A binder at this site on a bacterial dodecin domain-containing protein faced a mixed surface: nonpolar side chains to cover, a strand backbone offering hydrogen bonds, and an acidic loop that would be costly to strip of water.

Target sequence: MKIETKYSYEKTWSLTSEADLLKIIAEEVGDADPEGTLVYIKEVIKTGKEITVGSCKFRVKKEEK

Starting nanobody, numbered sequentially rather than by an antibody scheme: DVQLVESGGGLVQAGGSLRLSCAASGFTFTTITMYWGRQAPGKGREWVSGIRQRDGYTYYASSVKGRFTISRDNAKNTLYLQMNNLKPEDTALYYCATLVYIEGPIPTLKQYWGQGTQVTVSS

Predicted structure:
Amino acid sequence: MKIETKYSYEKTWSLTSEADLLKIIAEEVGDADPEGTLVYIKEVIKTGKEITVGSCKFRVKKEEK
Amino acid sequence: DVQLVESGGGLVQAGGSLRLSCAASGFTFTTITMYWGRQAPGKGREWVSGIRQRDGYTYYASSVKGRFTISRDNAKNTLYLQMNNLKPEDTALYYCATLVYIEGPIPTLKQYWGQGTQVTVSS
Repeated sequence: MKIETKYSYEKTWSLTSEADLLKIIAEEVGDADPEGTLVYIKEVIKTGKEITVGSCKFRVKKEEK
Repeated sequence: DVQLVESGGGLVQAGGSLRLSCAASGFTFTTITMYWGRQAPGKGREWVSGIRQRDGYTYYASSVKGRFTISRDNAKNTLYLQMNNLKPEDTALYYCATLVYIEGPIPTLKQYWGQGTQVTVSS
């Protein structure tokens, strides 16, 4: 699963490593358990949804047709 | 809406104990984590302890491990923090917070926190 993020002040999505996803979660929502939160985020976005985490959106990178 | 109301703060001598309570209301359907944070005068917010809804896993900041115990009563929707062997450096505004999943056009993880309860530890 490839995950992209976009902060509210950004215009484009960026492919984001798992290590950086954990940092974003910890910073955006003050989460001391960002690994557990990422598991939950993945369950939501694997359905094709976006999820907002603080000022940052998460989504699965869609494959081009 | 989510509301969090803390209580149980006060003035205590070093080495003493306090038990904080956080009554949660508004909704209950998708709490991911509940936790305690604190903010000392002139400093940023610091997380203290949390409990994960999914499995009840508890975690603690190294500065409080062994002295503080987090718990919750799901029937009362209440979070507790038992603080033992208090030190002057534990002096802070203690607040509870929750990370919730909010459904909508764009699903959101959002943090809510209460106004806090003051804990003052005298030397």

All structures and binding effects described here were computed, and none was measured.

Initially, the binder's CDR3 hydrogen-bonded to the backbone of target T52 and set L109 against target Y40, I41, I51 and V53. Binder W47, R52 and Y59 met the target loop at A32 and D33. Each step mutated the incumbent, the best binder design so far.

## Step 1: Y35F/P107A

Framework Y35 grazed target V29 and G30, while P107 in CDR3 made a backbone hydrogen bond to target T52. Predicted affinity was essentially unchanged, and the incumbent stayed. F35 brushed only G30, and A107 kept the bond while packing against target I51. That bond evidently did not require proline.

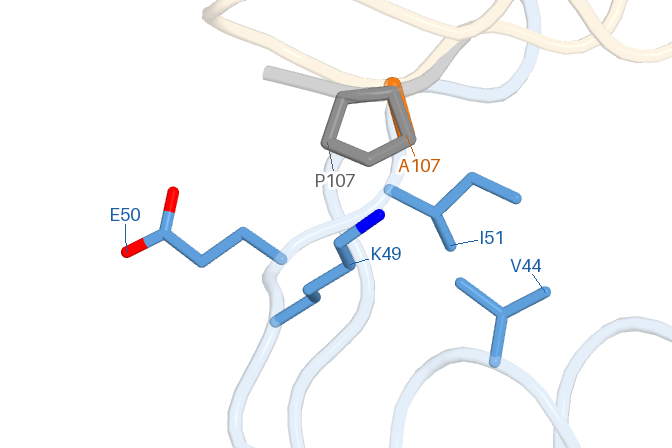
P107A beside target K49, E50 and I51, with the old side chain gray, the new one orange and target residues blue. These views use one predicted model apiece and draw its polar contacts as dashes; a bond that most other predictions lack is treated as absent in the text.

## Step 2: I32F/P107W

I32 in CDR1 rested on target Y40, and P107 bonded to target T52. The variant came out far behind in the prediction. It had no reliable docked arrangement; either aromatic replacement may have been too bulky.

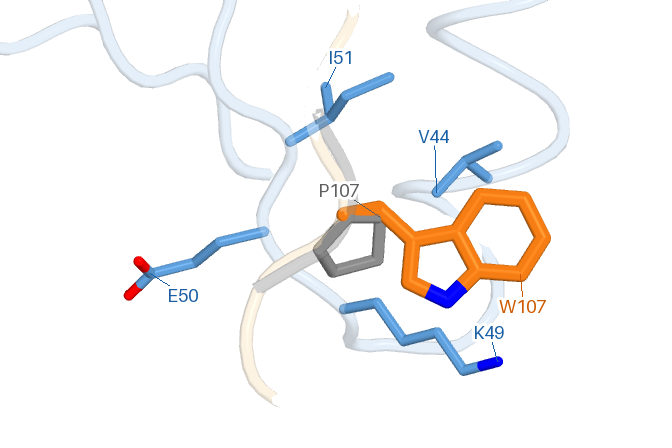
P107W with target V44, K49, E50 and I51.

## Step 3: I32Y/I106K

I32 lay against target Y40, whereas I106 in CDR3 only skimmed target E50, T52 and K57. Predicted affinity fell sharply, and the binder could not be placed with confidence. Crowding by tyrosine was one possible cause, the added charge another.

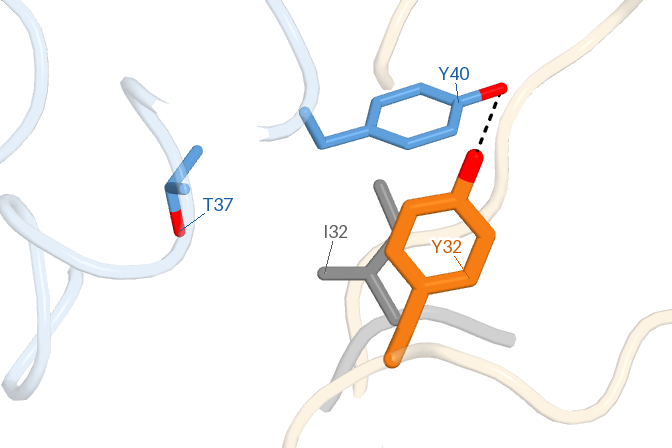
I32Y with target T37 and Y40.

## Step 4: T30W/Y59L

T30 in CDR1 had no consistent target contact, and Y59 in CDR2 packed against target D33. The result was a poorer predicted binder, with an uncertain binding geometry. Leucine may have covered the loop less well than the flat ring, though the tryptophan could also have interfered.

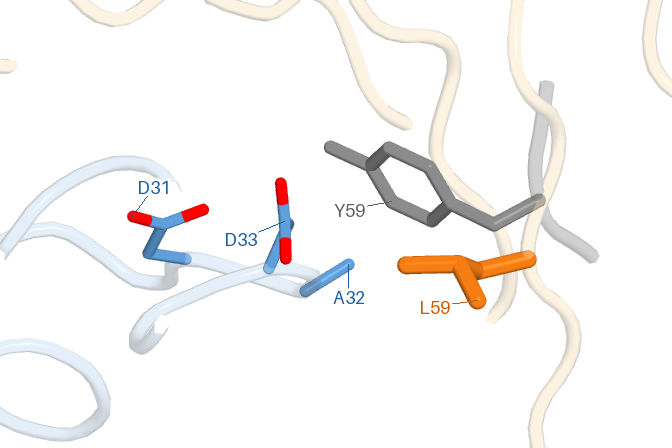
Y59L with target D31, A32 and D33.

## Step 5: I32V/Q111L

I32 touched target Y40, while Q111 in CDR3 packed against target V29 and hydrogen-bonded to its backbone. This pair came out ahead in the prediction and became the incumbent.

V32 still met Y40, but L111 only grazed V29. Binder Y35 gained a hydrogen bond to target D31 and packing against D31 and A32, while binder L99 and T108 lost some packing. A shift toward the acidic loop may have repaid those losses, but neither mutation could be credited alone.

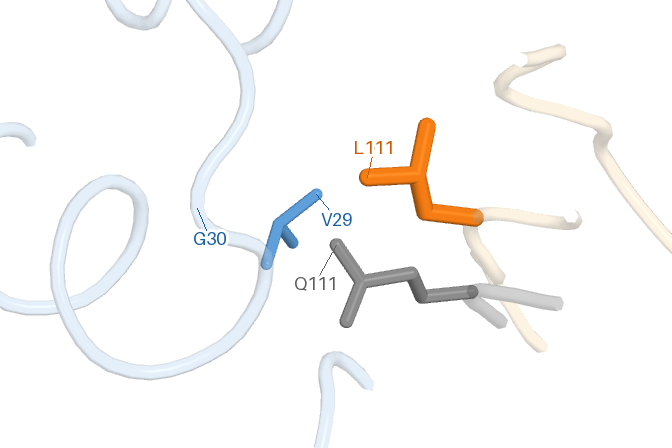
Q111L with target V29 and G30.

## Step 6: V32W/R52E

V32 contacted target Y40, and R52 in CDR2 formed a salt bridge with target D33. Predicted affinity dropped steeply, with no dependable model of the complex. Glutamate probably turned attraction to D33 into repulsion, and tryptophan may have overfilled the space beside Y40.

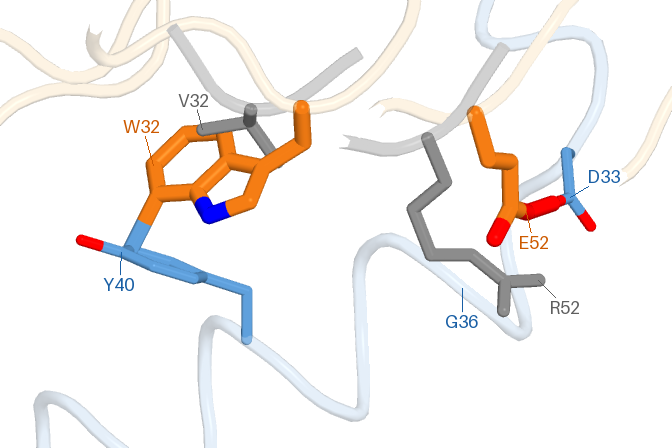
V32W/R52E with target D33, G36 and Y40.

## Step 7: T108H/L111A

Both original CDR3 residues made only glancing contacts, T108 with target I51 and T52, and L111 with target V29. The variant was a much poorer predicted binder. H108 packed against T52 and A111 still brushed V29, but binder Y35 lost its hydrogen bond and packing with target D31. Leucine may have supported that contact indirectly.

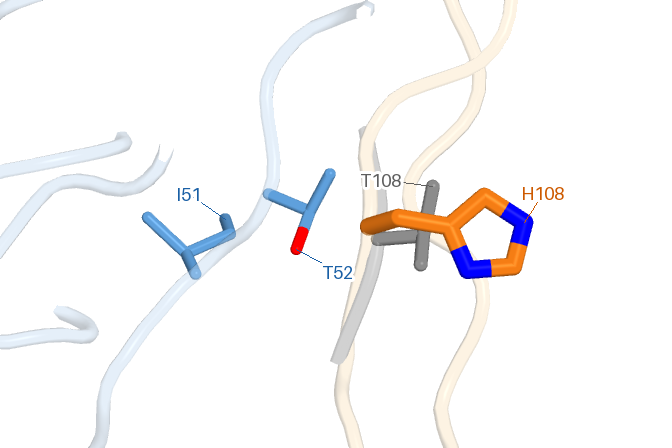
T108H with target I51 and T52.

## Step 8: Y101W/L109Y

In CDR3, Y101 covered target Y40, V44 and I51, while L109 sat among target Y40, I41 and I51 and bonded to the T52 backbone. The prediction put this design far behind, without a trustworthy placement. The larger rings may not have fitted together on this shared patch.

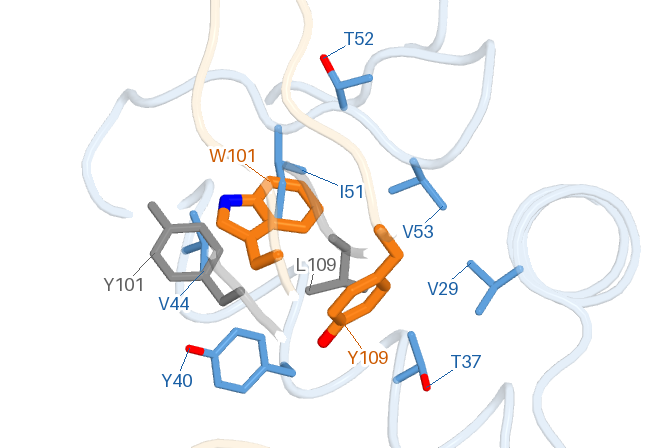
Y101W/L109Y overlaid on the earlier design's pose, with target Y40, V44, I51 and V53.

## Step 9: V32M/E103W

V32 leaned on target Y40, and E103 in CDR3 made a salt bridge to target K49. There was a large fall in predicted affinity, and no clear binding mode emerged. Tryptophan could not preserve the charge pair, and methionine may have been too long for position 32.

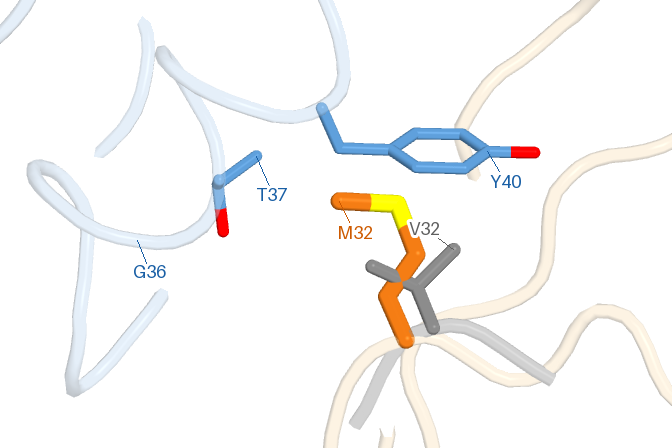
V32M with target G36, T37 and Y40.

## Step 10: L99Q/P107L

L99 in CDR3 packed against target T37, and P107 bonded to the backbone of target T52. The pair made a far poorer predicted binder whose position remained unresolved. Burying a polar amide in place of leucine was a plausible cost, although this step did not separate the mutations.

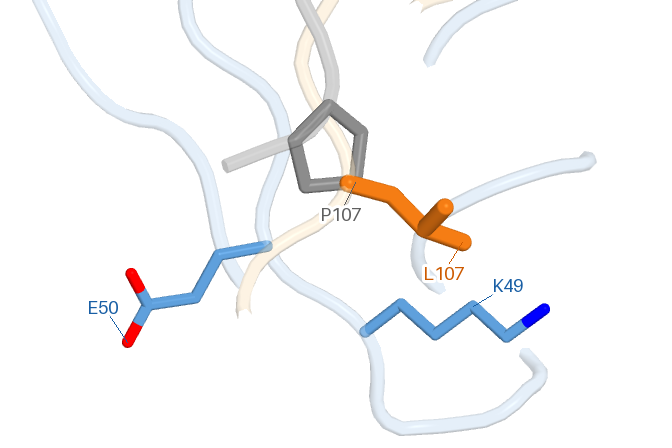
P107L with target K49 and E50.

## Step 11: V32Y/L109T

V32 touched target Y40; L109 contacted target Y40, I41 and I51 and paired with the T52 backbone. Predicted affinity fell heavily, leaving no credible complex to inspect. Small, polar threonine probably filled the nonpolar site poorly, and position 32 again carried a bulky ring.

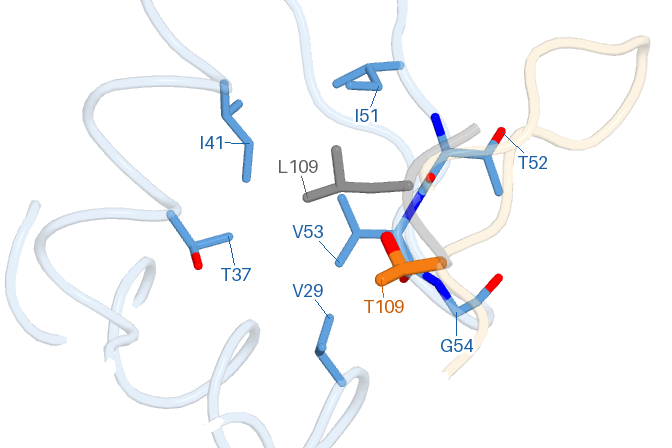
L109T overlaid on the earlier design's pose, with target I41, I51, T52 and V53.

## Step 12: F29Y/Y101L

F29 in CDR1 made no persistent target contact, while Y101 lay across target Y40, V44 and I51. Predicted affinity rose, and both mutations were carried forward.

Y29 likewise had no steady partner, and L101 retained Y40 and I51. Binder I106 now packed against target E50 and I51, and binder T108 against target T52, although the salt bridge from E103 to target K49 disappeared. The smaller leucine may have let CDR3 settle along the strand, but an indirect effect of Y29 remained possible.

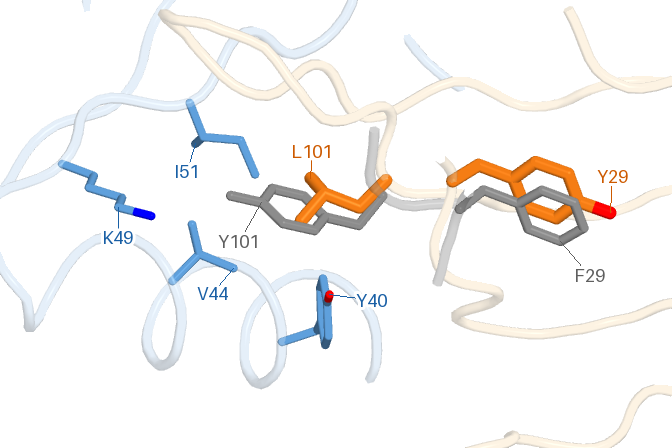
F29Y/Y101L with target Y40, V44, K49 and I51.

## Step 13: T31I/P107L

T31 in CDR1 lacked a regular target contact, and P107 held its backbone bond to target T52. The variant came out about level in the prediction and was not kept. I31 found no partner. L107 preserved the bond and added packing against target K49 and I51, perhaps offset by packing lost at binder I106 and T108. This tolerance pointed to L99Q as the likelier problem in step 10.

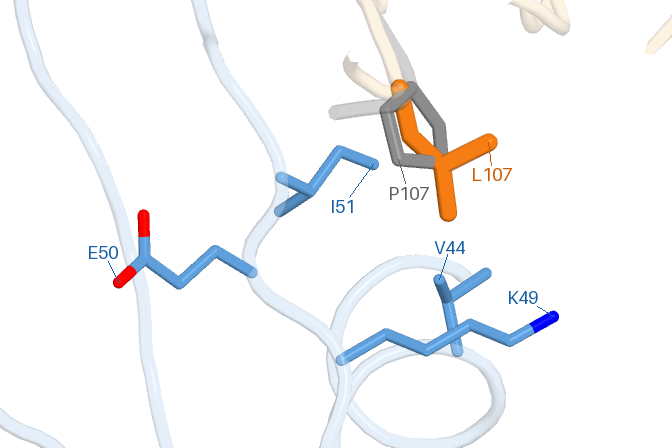
P107L with target V44, K49, E50 and I51.

## Step 14: P107L/T108I

P107 and T108 both met target T52, through a backbone bond and packing respectively. The combination was a better predicted binder and replaced the incumbent.

L107 again kept the bond and reached target K49 and I51, while I108 only grazed T52 and binder I106 lost its packing. Comparison with step 13 suggested that T108I helped, possibly because isoleucine suits an extended backbone. The contacts alone did not explain the gain.

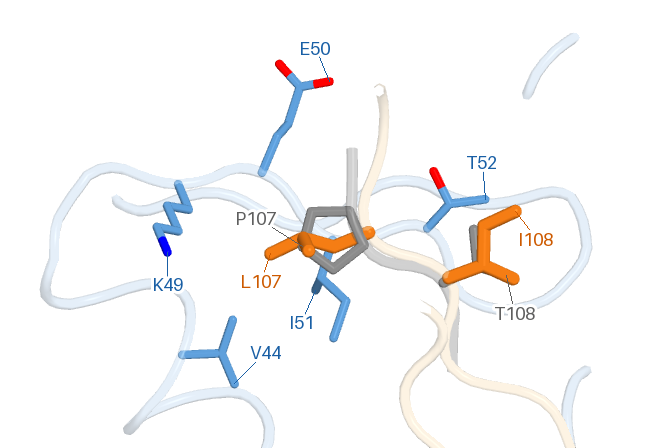
P107L/T108I with target K49, I51 and T52.

## Step 15: L107P/L111Y

L107 packed against target K49 and I51, and L111 by now rested on target V29 and D31. This design came out far behind in the prediction. Proline kept only the backbone bond to target T52, though binder I106 regained its packing. Y111 merely skimmed target V29 and G30, and binder Y35 and W47 lost packing against target D31. Tyrosine may have pushed the framework off the loop.

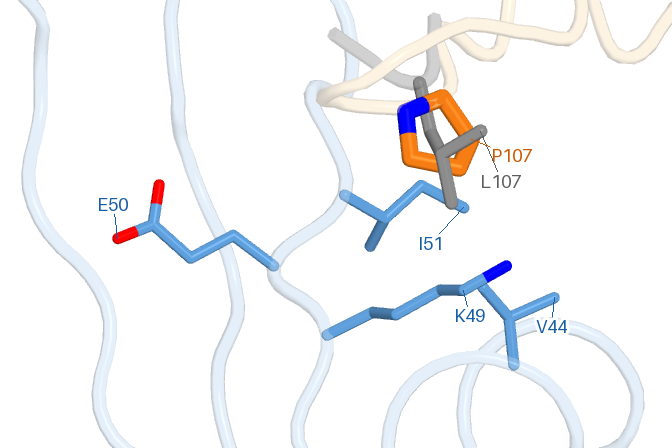
L107P with target V44, K49, E50 and I51.

## Step 16: L101Y/L111I

L101 contacted target Y40 and I51, and L111 contacted target V29 and D31. Predicted affinity fell by a wide margin. Y101 added target V44, but I111 reached only V29, and binder Y35 and W47 again lost their packing against D31. Side-chain shape at 111 may therefore have mattered, although the restored tyrosine could have shared the blame.

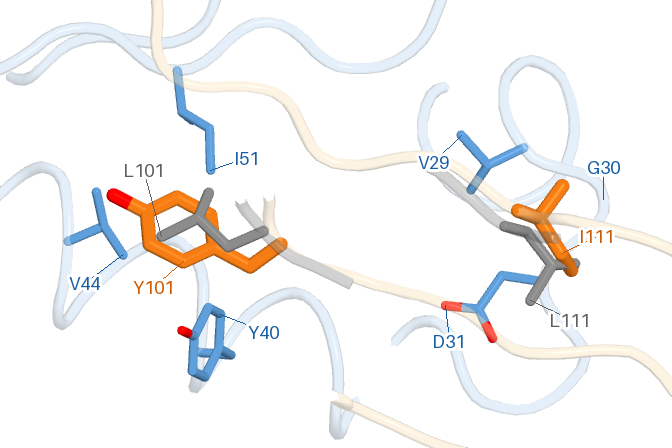
L101Y/L111I with target V29, D31, Y40, V44 and I51.

## The resulting design

The best design came from step 14 and carried F29Y/I32V/Y101L/P107L/T108I/Q111L. It was a far better predicted binder than the starting nanobody, with a confidently modelled interface.

Final sequence: DVQLVESGGGLVQAGGSLRLSCAASGFTYTTVTMYWGRQAPGKGREWVSGIRQRDGYTYYASSVKGRFTISRDNAKNTLYLQMNNLKPEDTALYYCATLVLIEGPILILKLYWGQGTQVTVSS

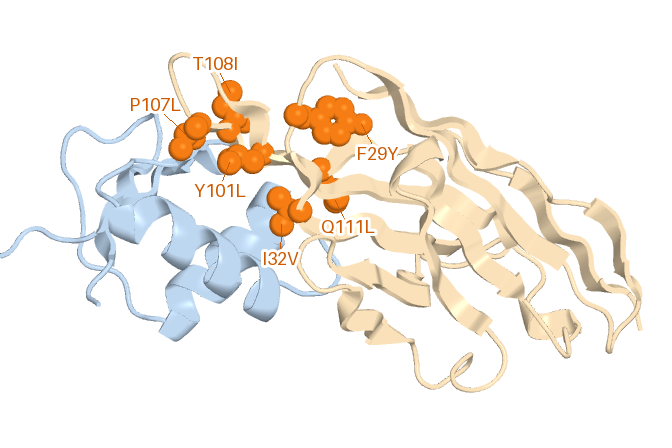
The final complex, with the target pale blue, the binder pale orange and side chains that differ from the start as orange spheres.

## What the predictions favored

The predictions favored medium-sized aliphatic side chains in CDR3: L99 on target T37, L101 on target Y40 and I51, L107 on target K49 and I51, and L109 among target Y40, I41, I51 and V53. Backbone bonds from binder positions 107 and 109 held target T52. At the acidic loop, the preferred arrangement placed binder Y35, W47 and L111 around target D31, with Y35 hydrogen-bonded to it, and binder Y59 against target D33. Binder position 32 suited a compact, branched residue beside target Y40.

Changes to avoid included long or aromatic residues at binder position 32, polar ones at 99 or 109, an acid facing target D33, and alanine, tyrosine or isoleucine in place of L111. Each was tried only alongside another mutation, so these cautions remained inferences.